# Side-chain replacements in a nanobody against a cyclophilin-like domain

The target is a cyclophilin-like domain-containing protein from Bacteroidota.

Target sequence: MKIRIKGNSVRLRLTKSDVQALRETGNVSESTVISPGNIFTYILQKNTEAPRMYCSFSEGKMTVHLPHDKLCTLIYTEEIGVQDYAENGQEGGLFLLVEKDLKCLDTTSEDQSDMFDNPKTSC

Starting nanobody, numbered sequentially along the chain: QWQLVESGGGLVQAGGSLRLSCTASGFTVSTYVMGWYRQTAGNEREWVAFIEEDGTTYYADSVKGRFTISRDNAKNTVYLQMNSLKPEDTAVYYCAAIDIKTMKFSWGQGTPVTVSS

All structures and changes in binding described here are computed, not measured.

## 1. Mutant E52Y/I100V

In the starting binder, E52 in CDR2 forms a salt bridge with target R23 and a hydrogen bond to target Y76. I100 in CDR3 rests against both, and its backbone hydrogen-bonds to target Q20.

After E52Y/I100V, the binder is predicted to hold the target far more loosely, so the starting design remains the current lead. No reliable binding mode emerges. Loss of the salt bridge is a plausible cause, although the two replacements cannot be separated.

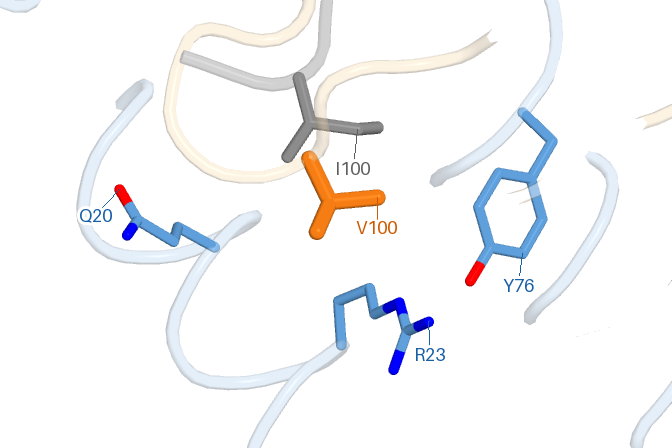
I100V beside target Q20, R23 and Y76, with the old side chain gray, the new one orange and target residues blue. The close-ups each come from a single predicted structure, whose polar contacts are dashed; the text follows the consensus of the predictions, so the two can differ.

## 2. Mutant Y58R/T102R

Binder Y58 in CDR2 lies against target H68, while T102 in CDR3 only grazes target K16. The Y58R/T102R mutant is predicted to bind about as well as the current lead and is not retained.

R58 packs against target Y76 but approaches the like charge of target K46, and R102 remains peripheral. Binder K101 loses its backbone hydrogen bond to target Q20, and M103 its contact with target V19. The new packing may offset these costs.

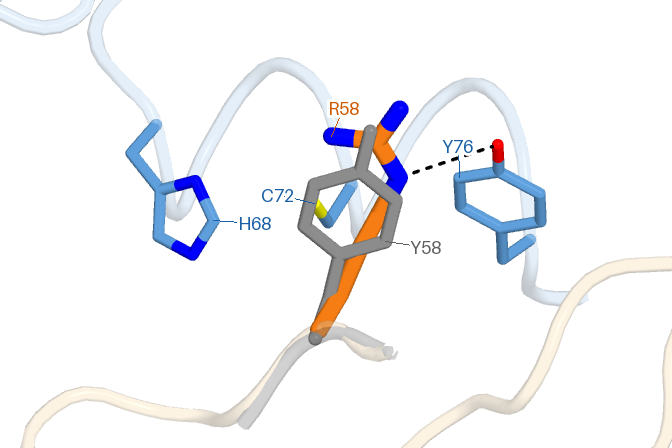
Y58R with target H68, C72 and Y76.

## 3. Mutant E52S/E53H

Consider E52S/E53H, which replaces both CDR2 glutamates that pair with target R23. Relative to the current lead, predicted affinity is greatly lowered, and the mutant is discarded.

The binder cannot be placed with confidence. Neither serine nor histidine supplies a negative charge, which suggests that the target arginine needs at least one acidic partner.

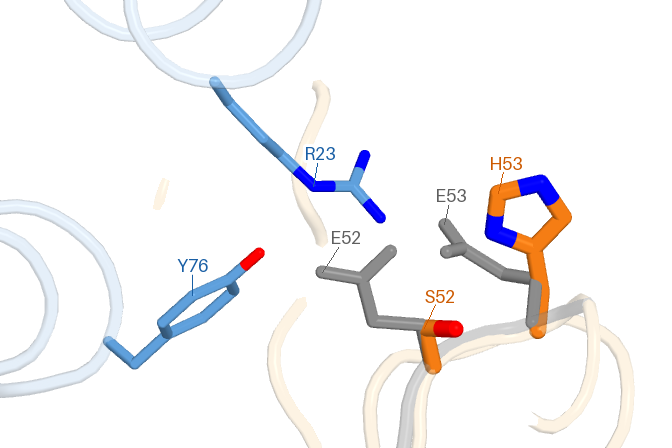
E52S/E53H laid onto the earlier design's pose, near target R23 and Y76.

## 4. Mutant Y59I

Binder Y59 in CDR2 makes only glancing contact with target H68. After Y59I, the modelled binder holds the target about as tightly as the current lead, which stays in place.

I59 has no stable target contact, and binder K101 loses its backbone bond to target Q20. The tyrosine ring appears to contribute little here.

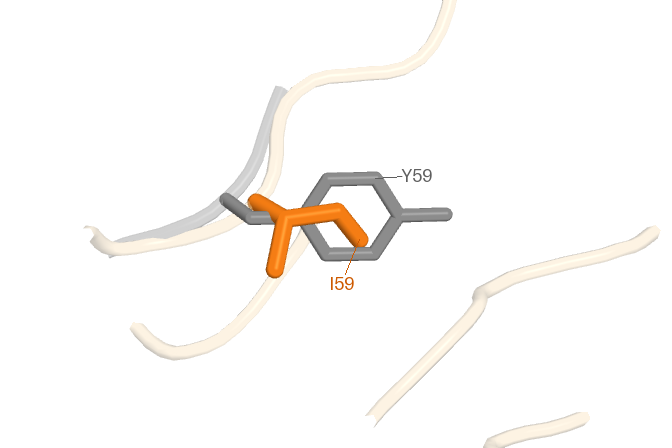
Y59I, with no target residue close enough to be drawn.

## 5. Mutant V33Y/K101N

Binder V33 in CDR1 packs against target Y76, and K101 in CDR3 bonds through its backbone to target Q20. The V33Y/K101N mutant is predicted to bind far worse than the current lead and is dropped.

No dependable complex is obtained. Asparagine can offer the same backbone bond, so crowding by the much larger Y33 seems the likelier cause, though neither replacement is tested alone.

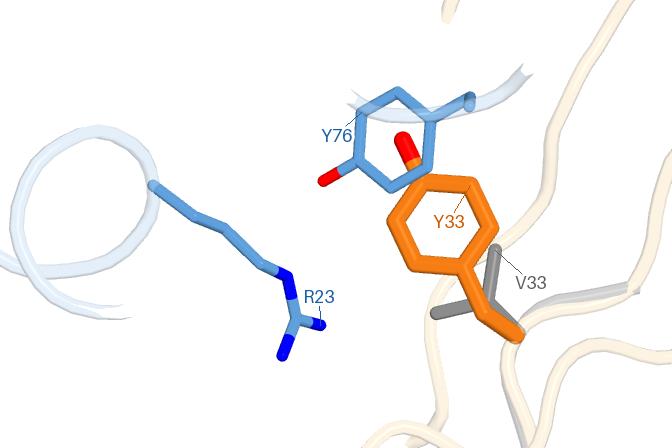
V33Y laid onto the earlier design's pose, beside target R23 and Y76.

## 6. Mutant V33T/F105L

Consider V33T/F105L, which alters two binder residues touching target Y76. F105, in CDR3, also covers target loop residues T77 and E78. Computed affinity falls far below that of the current lead, and neither replacement is kept.

The new contacts are unresolved. Threonine adds polarity and leucine lacks the broad aromatic face, so either could weaken the packing around the target tyrosine.

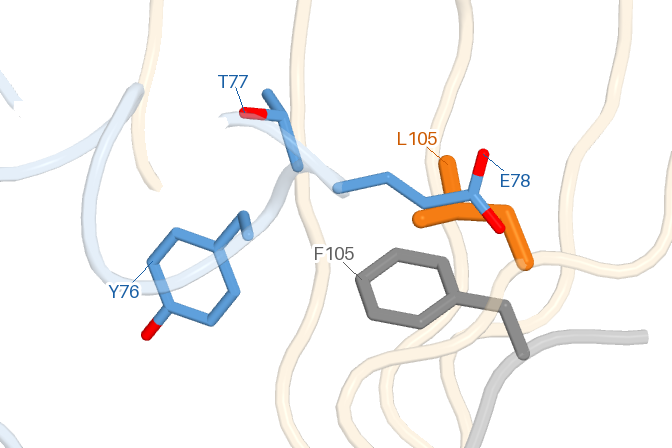
F105L with target Y76, T77 and E78.

## 7. Mutant E52Q/I100T

Binder E52 and I100 both engage target R23 and Y76, one through polar bonds and the other through packing. After E52Q/I100T, the binder is expected to hold the target much more loosely than the current lead, and the pair is rejected.

No trustworthy pose results. Glutamine preserves the shape of glutamate without its charge, while threonine offers less hydrophobic surface than isoleucine, and both losses may matter.

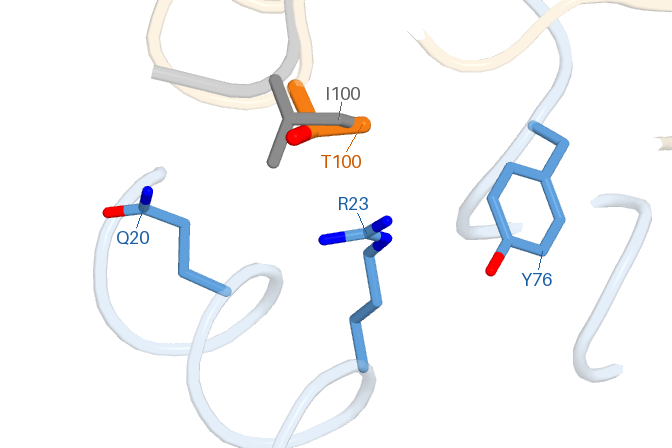
I100T with target Q20, R23 and Y76.

## 8. Mutant F50Y

Binder F50 in CDR2 sits against target C72 and Y76. The F50Y mutant is predicted to bind far worse than the current lead, so phenylalanine stays.

A single added hydroxyl leaves the binding mode uncertain. The ring probably occupies a snug site against the target helix, without room or a hydrogen-bond partner for that group.

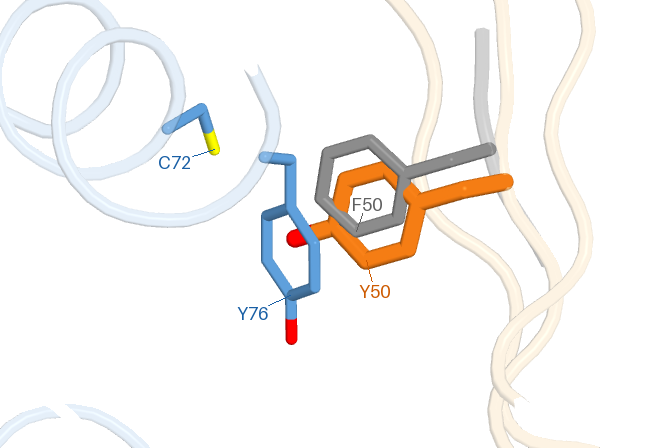
F50Y with target C72 and Y76.

## 9. Mutant I100M

Consider I100M, at the CDR3 position that packs against target R23 and Y76. Relative to the current lead, predicted affinity is raised, and this mutant becomes the current lead.

M100 keeps the backbone bond to target Q20 and the packing against R23, but no longer rests on Y76. The contacts alone do not explain the gain. A flexible, unbranched side chain may fit more comfortably along the arginine.

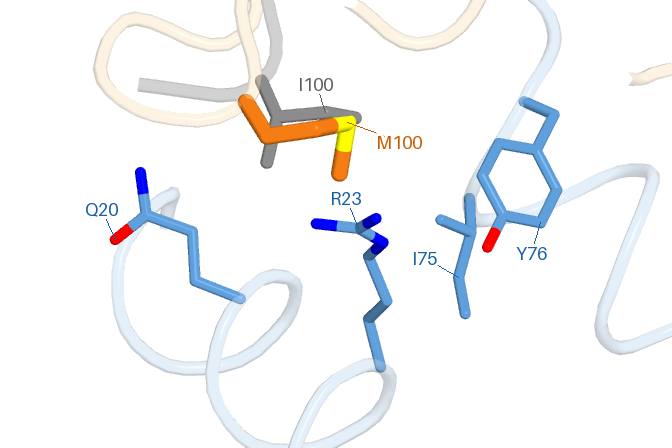
I100M with target Q20, R23, I75 and Y76.

## 10. Mutant V33R/F105N

Binder V33 and F105 both present nonpolar surfaces to target Y76. After V33R/F105N, the binder is predicted to hold the target far more loosely than the current lead, which is unchanged.

No convincing complex is found. Arginine could crowd the site or repel nearby target R23, while asparagine would give up much of the packing that the phenyl ring provides.

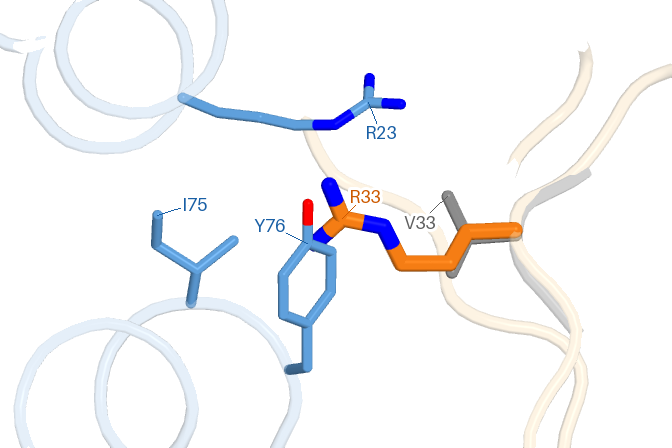
V33R laid onto the earlier design's pose, near target R23, I75 and Y76.

## 11. Mutant F105Y

Binder F105 lies across target Y76, T77 and E78. The F105Y mutant is computed to bind worse than the current lead and is set aside.

Y105 preserves that packing and hydrogen-bonds to the backbone of target Y76 and T77, while binder W47 and Y58 gain packing. However, binder K101 loses its bond to target Q20, and M103 its contact with target V19. The new bonds may not repay the cost of desolvating the hydroxyl and adjusting CDR3.

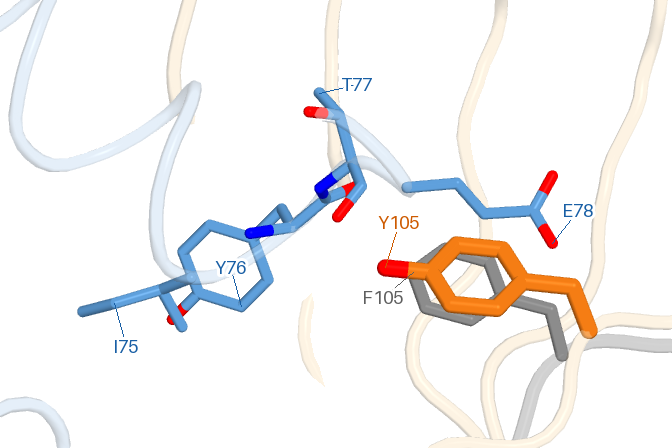
F105Y with target I75, Y76, T77 and E78.

## 12. Mutant I98E/F105L

Consider I98E/F105L, which replaces two CDR3 residues lying against target Y76. Predicted affinity is sharply lowered relative to the current lead, and the mutant goes no further.

Its pose is too uncertain to read. E98 would put a charge in a hydrophobic contact, but F105L also appears in mutant 6 and could account for much of both losses.

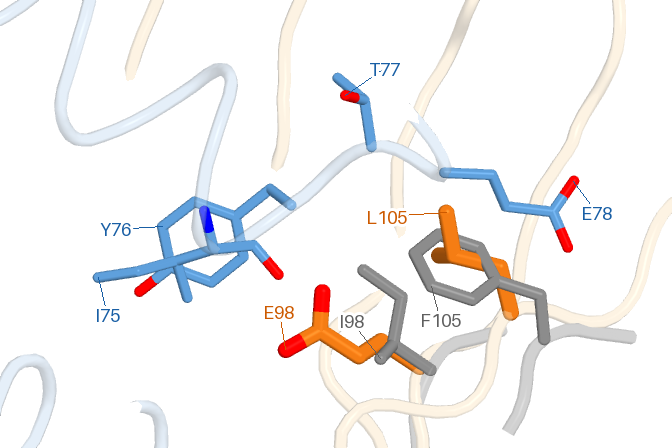
I98E/F105L laid onto the earlier design's pose, with target I75, Y76, T77 and E78.

## 13. Mutant E52L/F105K

Binder E52 bonds to target R23 and Y76, and F105 covers Y76 and the adjoining loop. After E52L/F105K, the modelled hold on the target is much looser than that of the current lead, and neither replacement is carried forward.

Contacts cannot be assigned reliably. Leucine cannot make the polar bonds of glutamate, and any attraction between K105 and target E78 is apparently too weak to compensate for what the pair removes.

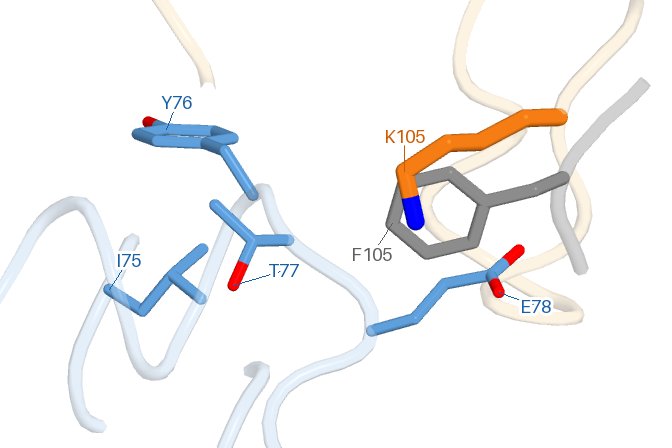
F105K with target I75, Y76, T77 and E78.

## 14. Mutant V33I

Binder V33 touches target Y76 with a compact, branched side chain. The V33I mutant is predicted to bind worse than the current lead, so valine is retained.

I33 keeps that contact and also reaches target R23. The extra carbon may crowd the arginine where it meets the binder's glutamates, although no salt bridge is lost.

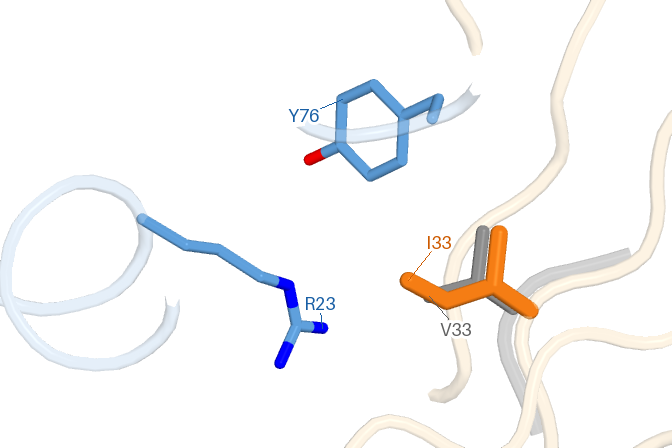
V33I with target R23 and Y76.

## 15. Mutant Y58I/M103F

Consider Y58I/M103F. In the current lead, binder Y58 rests on target H68, and M103 in CDR3 on target K16, V19 and F116. Predicted affinity is raised, and both replacements join I100M in the current lead.

I58 packs against target Y76 instead, while F103 keeps the partners of the methionine. Binder Y59 gains a backbone bond to target H68, and K101 loses its bond to target Q20. A rigid ring may fill the patch near target F116 better, or I58 may help enclose Y76, but neither effect is isolated.

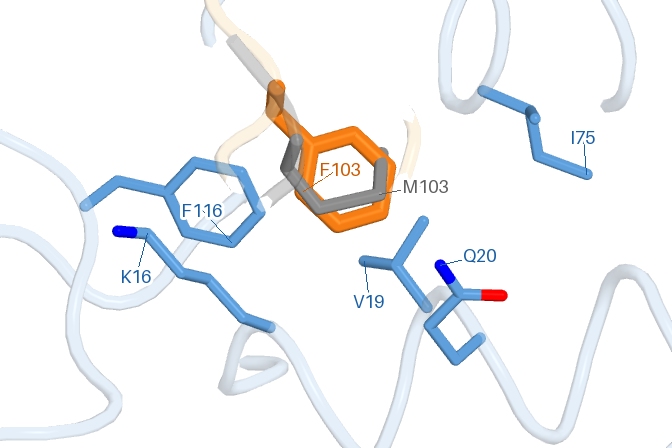
M103F with target K16, V19, Q20, I75 and F116.

## 16. Mutant E52Y/M100S

Binder E52 bonds to target R23 and Y76, and in the current lead M100 packs against both. After E52Y/M100S, the binder is predicted to hold the target far more loosely, and the current lead stands.

No credible pose emerges. Serine is probably too short to preserve the packing. Every mutant lacking E52 fares similarly, which implicates the glutamate, although it is never replaced alone.

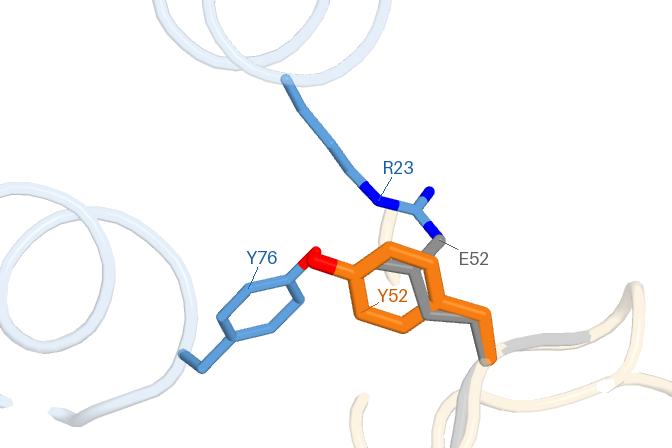
E52Y laid onto the earlier design's pose, beside target R23 and Y76.

## 17. Mutant E53W/M100V

Binder E53 forms a salt bridge with target R23, while M100 lies against target R23 and Y76. The E53W/M100V mutant is predicted to bind worse than the current lead and is not adopted.

W53 only brushes the arginine. V100 packs against it and makes a backbone bond to target Q20, but leaves Y76. Binder E52 gains packing against target Y76, and W107 loses packing against target E78. The missing salt bridge and the shorter side chain at position 100 may both contribute.

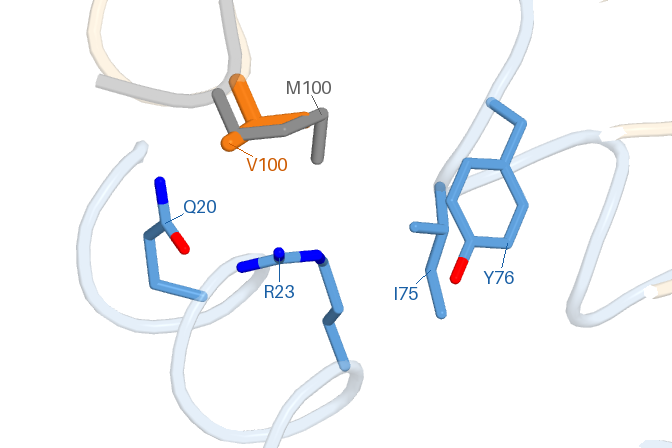
M100V with target Q20, R23, I75 and Y76.

## The resulting design and the target's preferences

The best design overall is Y58I/I100M/M103F. It is predicted to bind far better than the starting nanobody, with moderate confidence in the modelled interface.

Final sequence: QWQLVESGGGLVQAGGSLRLSCTASGFTVSTYVMGWYRQTAGNEREWVAFIEEDGTTIYADSVKGRFTISRDNAKNTVYLQMNSLKPEDTAVYYCAAIDMKTFKFSWGQGTPVTVSS

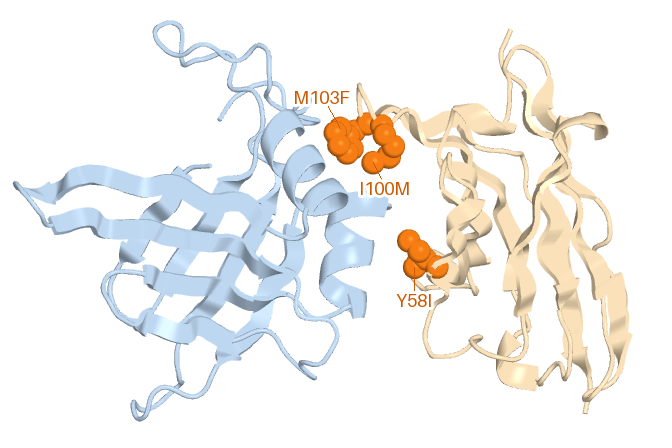
The final complex, with the target pale blue, the binder pale orange and the side chains that differ from the start as orange spheres.

The predictions favor a nonpolar enclosure for target Y76, built from binder V33, F50, I58, I98, M100 and F105. Beside it, they favor acidic residues at binder positions 52 and 53 to pair with target R23, and flexible methionine at 100 to lie against that arginine. Phenylalanine at 103 suits the patch formed by target K16, V19 and F116, although its benefit is seen only together with I58.

Binder residues never varied here support this core. Y37 bonds to the backbone of target Y76, W47 contacts target D69, C72 and T77, K104 pairs with target D117, and W107 engages target E78.

The predictions disfavor a hydroxyl on binder F50 or F105 and extra bulk at V33, even where these add contacts. Paired replacements also argue, less directly, against removing either glutamate, charging position 98 or giving up the ring at 105. Overall, they favor close-fitting hydrophobic side chains around target Y76, with negative charge directed at target R23.